Engineer: The starting design is a 65-residue minibinder: MSFTDEELKYIEEQYAEVIAKAIKKIKEKKMTKEEKEKIVKEVIEELYSKGLFNFDFEDFKFLLE

Its target is an ATP-binding protein from Solibacillus, possibly just one domain of it: MKRMVLFTIGPTHSGKSSFARKLEQELEQVVVLDQDLQAEFLNAHYEKLVPQTGPNLLKFMLSETLLRYAIEKTAYHLILCNSNIYLAPRQQLLERFFPSEQFVRVFVYFDVPEATLLARIEQTLRDTKLFRDPNFTYEELLQSQLPQIDPPFSDEADYLLTVNGMTNFKQLIEEINEIIQKECSL

Co-folded model of the target and the binder:
């Protein structure tokens, strides 16, 4: 029986988490693995264990453990809710974890204009525990992400869906559910 | 399944190797912020090629100093 894996692709504040949460709420066979929630959990509750500089080994270990469990011990469709903006890393994740014999591969690309993203950041009054460095900001993250985005090619996955600021999430979720019904047999 | 001592040693060695290469490149010449940001992307790409996933720019912004 095939499962779906779905990558959200896009910069901070593009709507990836809101979409992923809503998809998980509406489809009971779907689980979201959200890297930002993992980082926030570690920074908020295990700050003493989190490396202050350099590669975040603890975050990697948590993320790989959750992913392996979800793949090996469950039959859920999986949403990898992360920026996923780099071409080679997307390909490496698919090759290592999501072979085409077992997974229908779906990309959702959040192609949101920079002005919209900046406006969303300015309207955000949240006290985030996402960053290890308390002086690092969402504006700095966005500034680093935008020039580095590798927009997905249509042939990187089985399906490529594109979202902009006007996309109706309800229609998008229905389209994904149709992909599941068509491609994921019981 | 837990990480073994051998797996942790491998992970730490691969991180150290990739970071050392990046620092060496940055020290060899004066780089702009944009050039250092490209180095950060290359670090992430190399770690993923070694099976070390779930990193983003924030994890390596110290290279921009």
């Amino acid at each position: 029986m095939k499962r779906m894996v779905l990558f959200t692709i896009g910069p901070t504040h593009s709507g990836k988490s809101s979409f992923a949460r809503k998809l998980e709420q509406e489809l009971e066979q779907v689980v979201v693995l959200d890297q930002d929630l993992q980082a926030e959990f570690l920074n908020a509750h295990y700050e003493k264990l989190v490396p202050q500089t350099g590669p975040n080994l603890l975050k990697f270990m948590l993320s790989e453990t959750l992913l392996r469990y979800a793949i090996e011990k469950t039959a859920y469709h999986l949403i990898l809710c992360n920026s996923n903006i780099y071409l080679a890393p997307r390909q490496q994740l698919l090759e290592r974890f999501f072979p085409s014999e077992q997974f229908v591969r779906v990309f959702v690309y959040f192609d949101v204009p920079e002005a919209t993203l900046l406006a969303r950041i300015e309207q955000t009054l949240r006290d985030t525990k996402l960053f290890r460095d308390p002086n690092f900001t969402y504006e700095e993250l966005l500034q680093s992400q935008l020039p580095q985005i590798d927009p997905p090619f249509s042939d990187e996955a089985d399906y490529l869906l594109t979202v902009n600021g006007m996309t109706n999430f309800k229609q998008l979720i229905e389209e994904i559910n149709e992909i599941i019904q068509k491609e994921c047999s019981l | 399944m837990s990480f073994t001592d051998e797996e942790l040693k491998y992970i730490e060695e691969q991180y150290a190797e990739v970071i050392a290469k990046a620092i060496k490149k940055i020290k060899e010449k004066k780089m702009t912020k944009e050039e250092k940001e490209k180095i950060v992307k290359e670090v992430i790409e190399e770690l993923y090629s070694k099976g070390l996933f779930n990193f983003d720019f924030e994890d390596f912004k110290f290279l921009l100093e």

How does the binder sit?

Analyst: Every structure and outcome here is a computed prediction, not a laboratory measurement. The binder's F3 and first helix lie along target P55, L57, F60 and M61. Its second helix crosses target Y86, P89 and Q148. In the loop that follows, binder F53 nestles among target Q92, L93, R96 and F97. The third helix meets target F131 and F136 and forms salt bridges nearby.

Engineer: True or false: E to Y at position 45 and Y to I at 48 in the second helix, with F to Y at 53, change binding very little.

Analyst: False; predicted binding deteriorates sharply. Originally, binder E45 and Y48 rest against target P89, while Y48 and F53 share target L93. The variant cannot be placed reliably, so there are no new contacts to show which mutation is responsible.

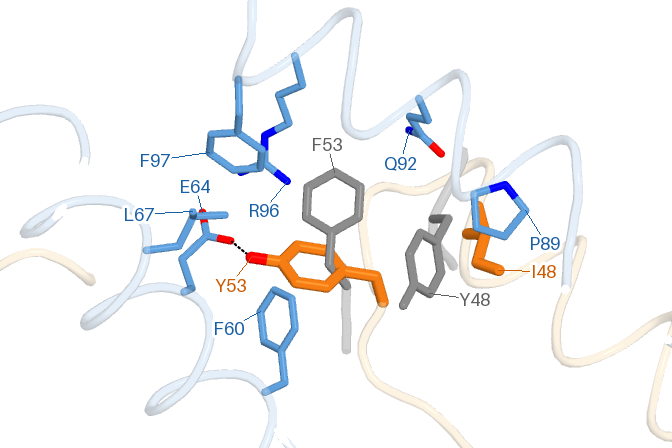
F to Y at position 53 and Y to I at 48 near target P89, R96 and F97, with old side chains gray, new ones orange and target residues blue. Here and below, any dashes link polar atoms that lie close in one sampled model; the description keeps to bonds found in a majority of the models.

Engineer: Do I to V at position 44, N to E at 54 and D to S at 59 reduce the binder's hold?

Analyst: Yes, the modelled hold is greatly reduced. In the starting design, I44 touches target Y86, the loop's N54 meets target Q35 and S63, and the third helix's D59 pairs with target K59 and R132. Serine lacks the charge for those salt bridges, but with no dependable pose, that is only one possible cause.

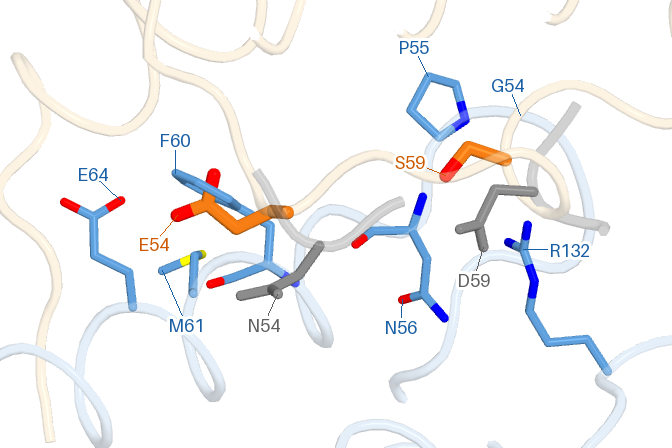
N to E at position 54 and D to S at 59, laid onto the earlier design's pose, near target N56, F60 and R132.

Engineer: Would F to D at position 53 alone help or hurt?

Analyst: Hurt, according to the prediction. The binder's ring lies against target L93, F97 and their neighbours, whereas aspartate only grazes target F60. A short, charged side chain probably leaves that greasy patch uncovered. The starting design remains the running best.

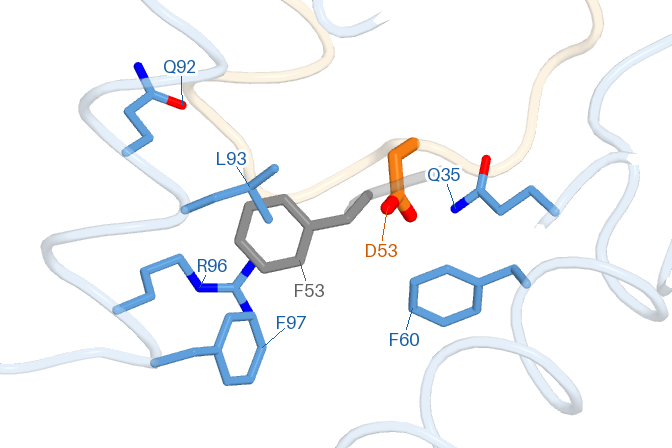
F to D at position 53, with target F60, L93, R96 and F97.

Engineer: True or false: E to R at position 37, in the second helix, makes little difference.

Analyst: False; predicted binding improves, and this becomes the running best. The glutamate's contact is a backbone hydrogen bond to target Q148. Arginine extends along target Q143 and S144, suggesting that its long side chain covers useful extra surface. Binder E58 also gains contacts with target R132 and D133.

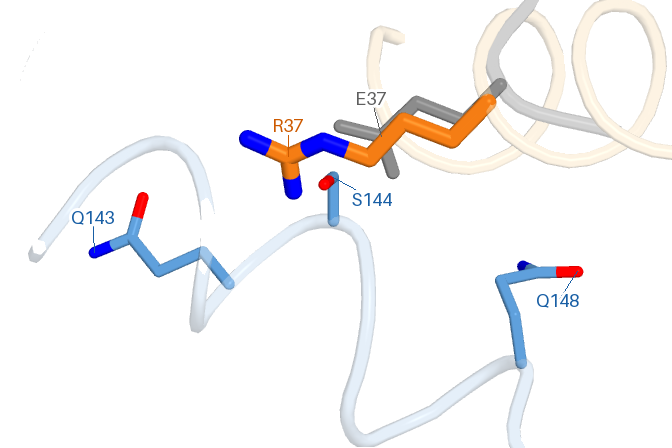
E to R at position 37, with target Q143, S144 and Q148.

Engineer: With R37 in place, is the hold weakened by N to G at position 54 and D to E at 56 in the loop, plus K to S at 61 in the third helix?

Analyst: No, the computed hold becomes firmer, and all three carry forward. Binder G54 trades asparagine's contacts for a backbone hydrogen bond to target K59. Position 56 gives up its salt bridge to that lysine and hydrogen-bonds to target S83. Binder S61 still touches target F136 but loses the salt bridge to target D133. Glycine's flexibility and glutamate's reach may help the loop settle, though no mutation is isolated.

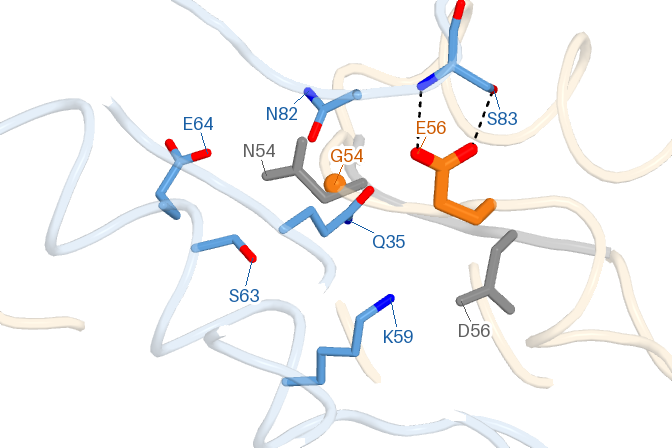
N to G at position 54 and D to E at 56, with target Q35, K59, S63 and S83.

Engineer: Would G to D at position 51, in the same loop, help or hurt?

Analyst: Neither, really; predicted binding is about the same, so the running best keeps glycine. A backbone hydrogen bond to target R96 gives way to a salt bridge with it. Burying charges costs them their contact with water, which may offset the attraction.

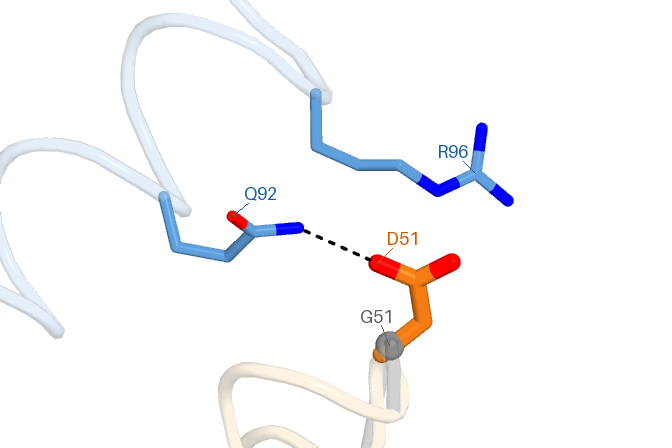
G to D at position 51, with target Q92 and R96.

Engineer: True or false: R to H at position 37, K to I at 41 and S to M at 61 leave binding much as it is.

Analyst: False; modelled binding is far worse, and the design is dropped. On the second helix, H37 still touches target S144 but loses arginine's hydrogen bonds and its contact with target Q143. Binder I41 stays against target Y86 and Q148 but cannot pair with target D150 as lysine does. Binder M61 meets target F136, like serine. The lost polar contacts are a plausible cause, though the blame cannot be divided.

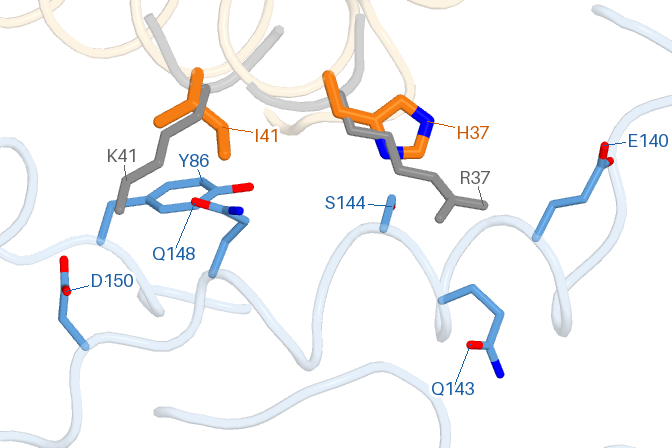
R to H at position 37 and K to I at 41, with target Y86, S144, Q148 and D150.

Engineer: Does F to L at position 55, in the loop, loosen the hold?

Analyst: No, the predicted hold is essentially unaffected, and the running best stands. Phenylalanine leans on target F60, while leucine finds no lasting partner. That ring-to-ring contact apparently contributes little.

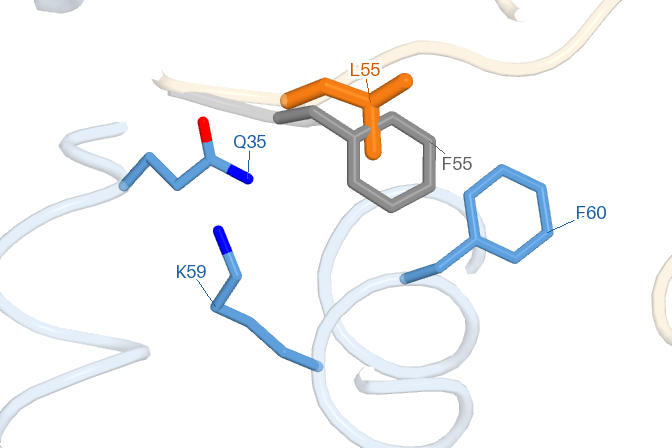
F to L at position 55, with target Q35, K59 and F60.

Engineer: Would F to E at position 57, in the third helix, help or hurt?

Analyst: Neither, by the prediction, so phenylalanine stays. Its ring touches target F136, L141 and S144. Glutamate loses the first, keeps the others and hydrogen-bonds to target Y86 and Q145. This site offers both greasy and polar partners, so one kind of contact may compensate for the other.

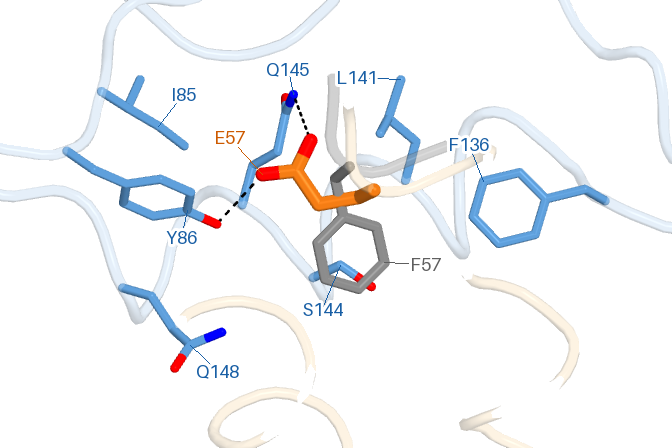
F to E at position 57, with target Y86, F136, L141 and Q145.

Engineer: True or false: Y to F at position 48 changes binding very little.

Analyst: True, as computed, and the running best keeps tyrosine. Either ring sits against target P89 and L93, suggesting that the hydroxyl is dispensable.

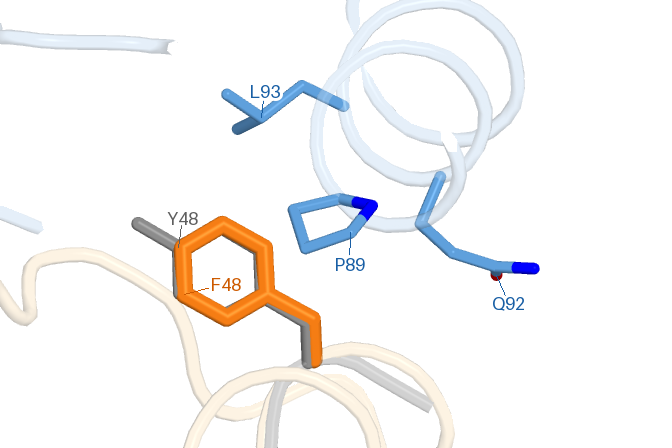
Y to F at position 48, with target P89, Q92 and L93.

Engineer: Do Y to R at position 48, F to Y at 57 and E to D at 58 reduce the hold?

Analyst: Yes, the expected hold is much weaker, and none is kept. Binder R48 touches target P89 but no longer L93. Binder Y57 retains the ring's contacts and adds a hydrogen bond to target S144. The shorter D58 stays against target F131 and F136 and pairs with target K59, but loses target L141. Lost hydrophobic contact may outweigh the new polar bonds.

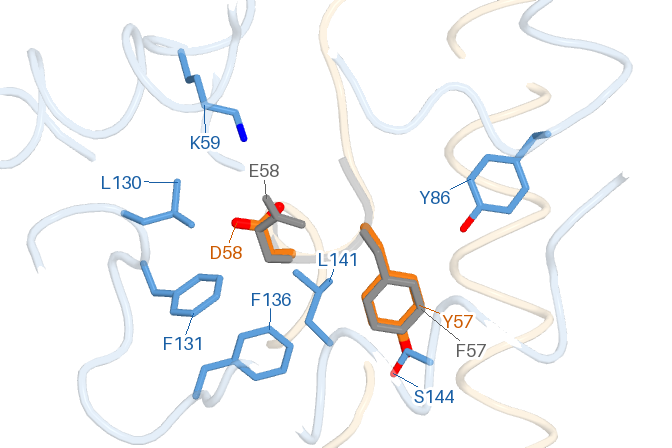
E to D at position 58 and F to Y at 57, with target K59, F131, F136, L141 and S144.

Engineer: Would it help or hurt to combine F to H at position 3, E to K at 34, Y to I at 48 and L to W at 64?

Analyst: Hurt, and badly, in the prediction, so the running best is unchanged. Beforehand, binder F3 lies against target F60, M61 and E64, while binder E34 and L64 only brush target P147 and F136, respectively. The variant has no trustworthy placement to explain the loss. Both designs with isoleucine at 48 share that problem, which casts suspicion on removing the ring without proving it.

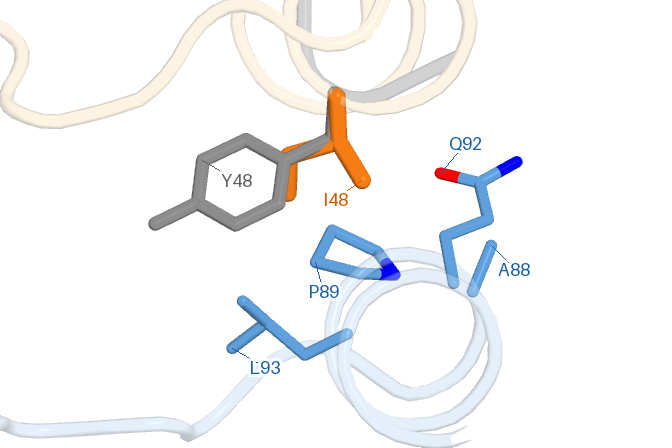
Y to I at position 48, laid onto the earlier design's pose, with target P89 and L93.

Engineer: True or false: F to E at position 53 hardly alters binding.

Analyst: True; predicted binding is about level, and phenylalanine stays. Glutamate keeps contact with target L93, R96 and F97 and forms a salt bridge with that arginine, though it approaches the like-charged target E64. Its extra carbon may let it reach the patch that aspartate misses, but the two mutations are made in different backgrounds.

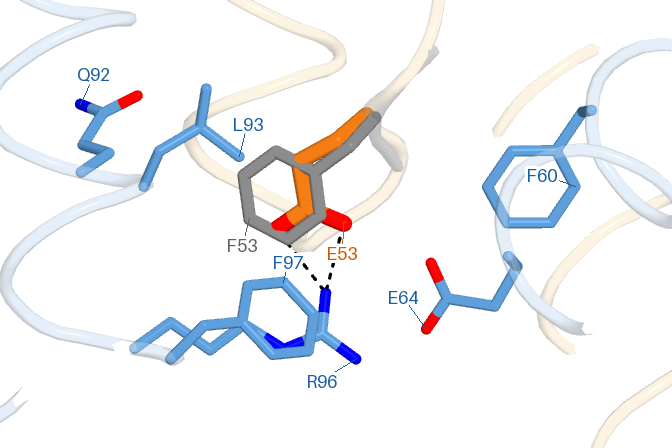
F to E at position 53, with target E64, L93, R96 and F97.

Engineer: Is the hold reduced by L to M at position 8 and I to T at 19 in the first helix, with G to D at 51 and F to A at 55 in the loop?

Analyst: No, the modelled hold becomes firmer, making this the running best. Binder M8 keeps leucine's contact with target M61, and T19 settles against target P55, which isoleucine only skims. Binder D51 hydrogen-bonds to target Q92 in place of glycine's bond to target R96, and little A55 still reaches target F60. Elsewhere, binder E7 gains a salt bridge with target R68, while binder F3 and I11 leave target F60. Since D51 alone changes little, the gain probably needs the other mutations, perhaps through a shift of the first helix.

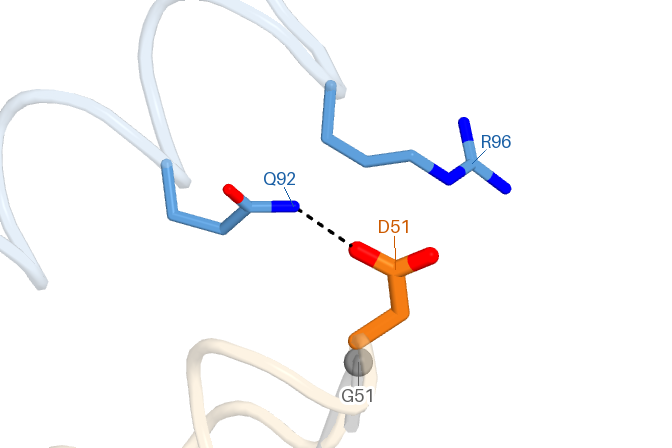
G to D at position 51, with target Q92 and R96.

Engineer: Would F to M at position 3, Y to W at 15, A to D at 55 and S to T at 61 help or hurt?

Analyst: Hurt; predicted binding falls steeply, and none carries forward. Binder M3 keeps target M61 but loses target E64. In the first helix, W15 stays on target P55 but trades target L57 and F60 for N56. Binder D55 also leaves target F60, while T61 still meets target F136. Uncovering the hydrophobic surface around target F60, with a charge introduced nearby, may explain the combined loss.

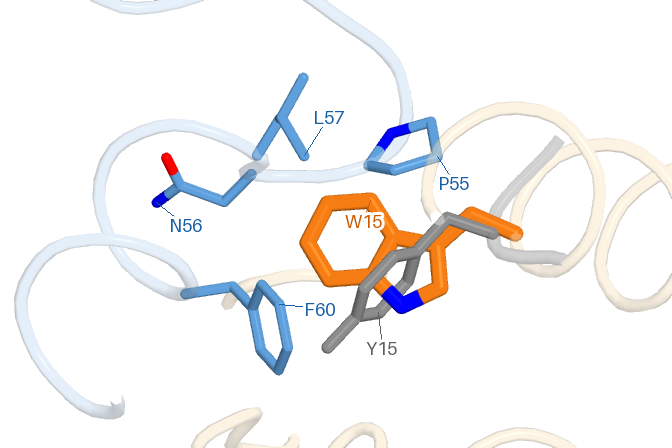
Y to W at position 15, with target P55, N56, L57 and F60.

Engineer: Which design is best overall?

Analyst: The one with L to M at position 8, I to T at 19, E to R at 37, G to D at 51, N to G at 54, F to A at 55, D to E at 56 and K to S at 61. It is predicted to bind far better than the start, with a confidently modelled interface. Its sequence is: MSFTDEEMKYIEEQYAEVTAKAIKKIKEKKMTKEEKRKIVKEVIEELYSKDLFGAEFEDFSFLLE

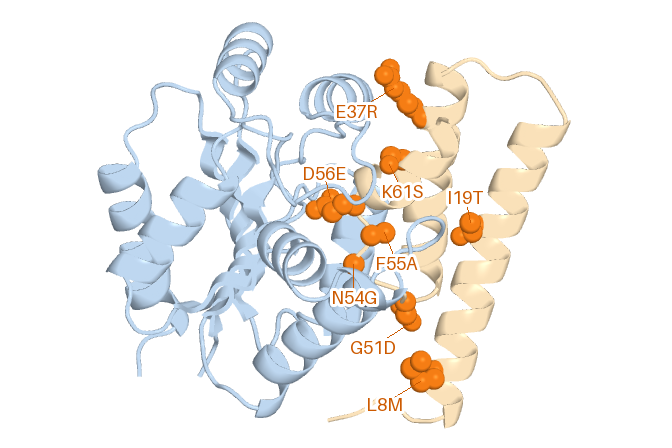
The whole final complex, with the target pale blue, the binder pale orange and side chains that differ from the start as orange spheres.

Engineer: What does this target want from a binder?

Analyst: The predictions favor covered hydrophobic patches with polar contacts around them. Arginine at binder position 37, along target Q143 and S144, is the only gain traced to a single mutation. Position 53 appears to need enough reach to cover target L93 and F97, which phenylalanine or glutamate supplies. Tyrosine or phenylalanine suits position 48, against target P89 and L93, and position 57 accepts phenylalanine or glutamate beside target L141.

Less certainly, because the evidence comes from combined mutations, the predictions favor binder K41 paired with target D150, binder D59 paired with target K59, and binder E58 against target F131 and F136. They also favor a loop with small G54 and A55 and with E56 reaching target S83, plus binder F3, M8, Y15 and T19 along the target stretch from P55 to E64.

They argue against aspartate at binder position 53 and, more tentatively, against removing the ring at 48, putting a charge at 55 or giving up the salt bridges at 41 and 59.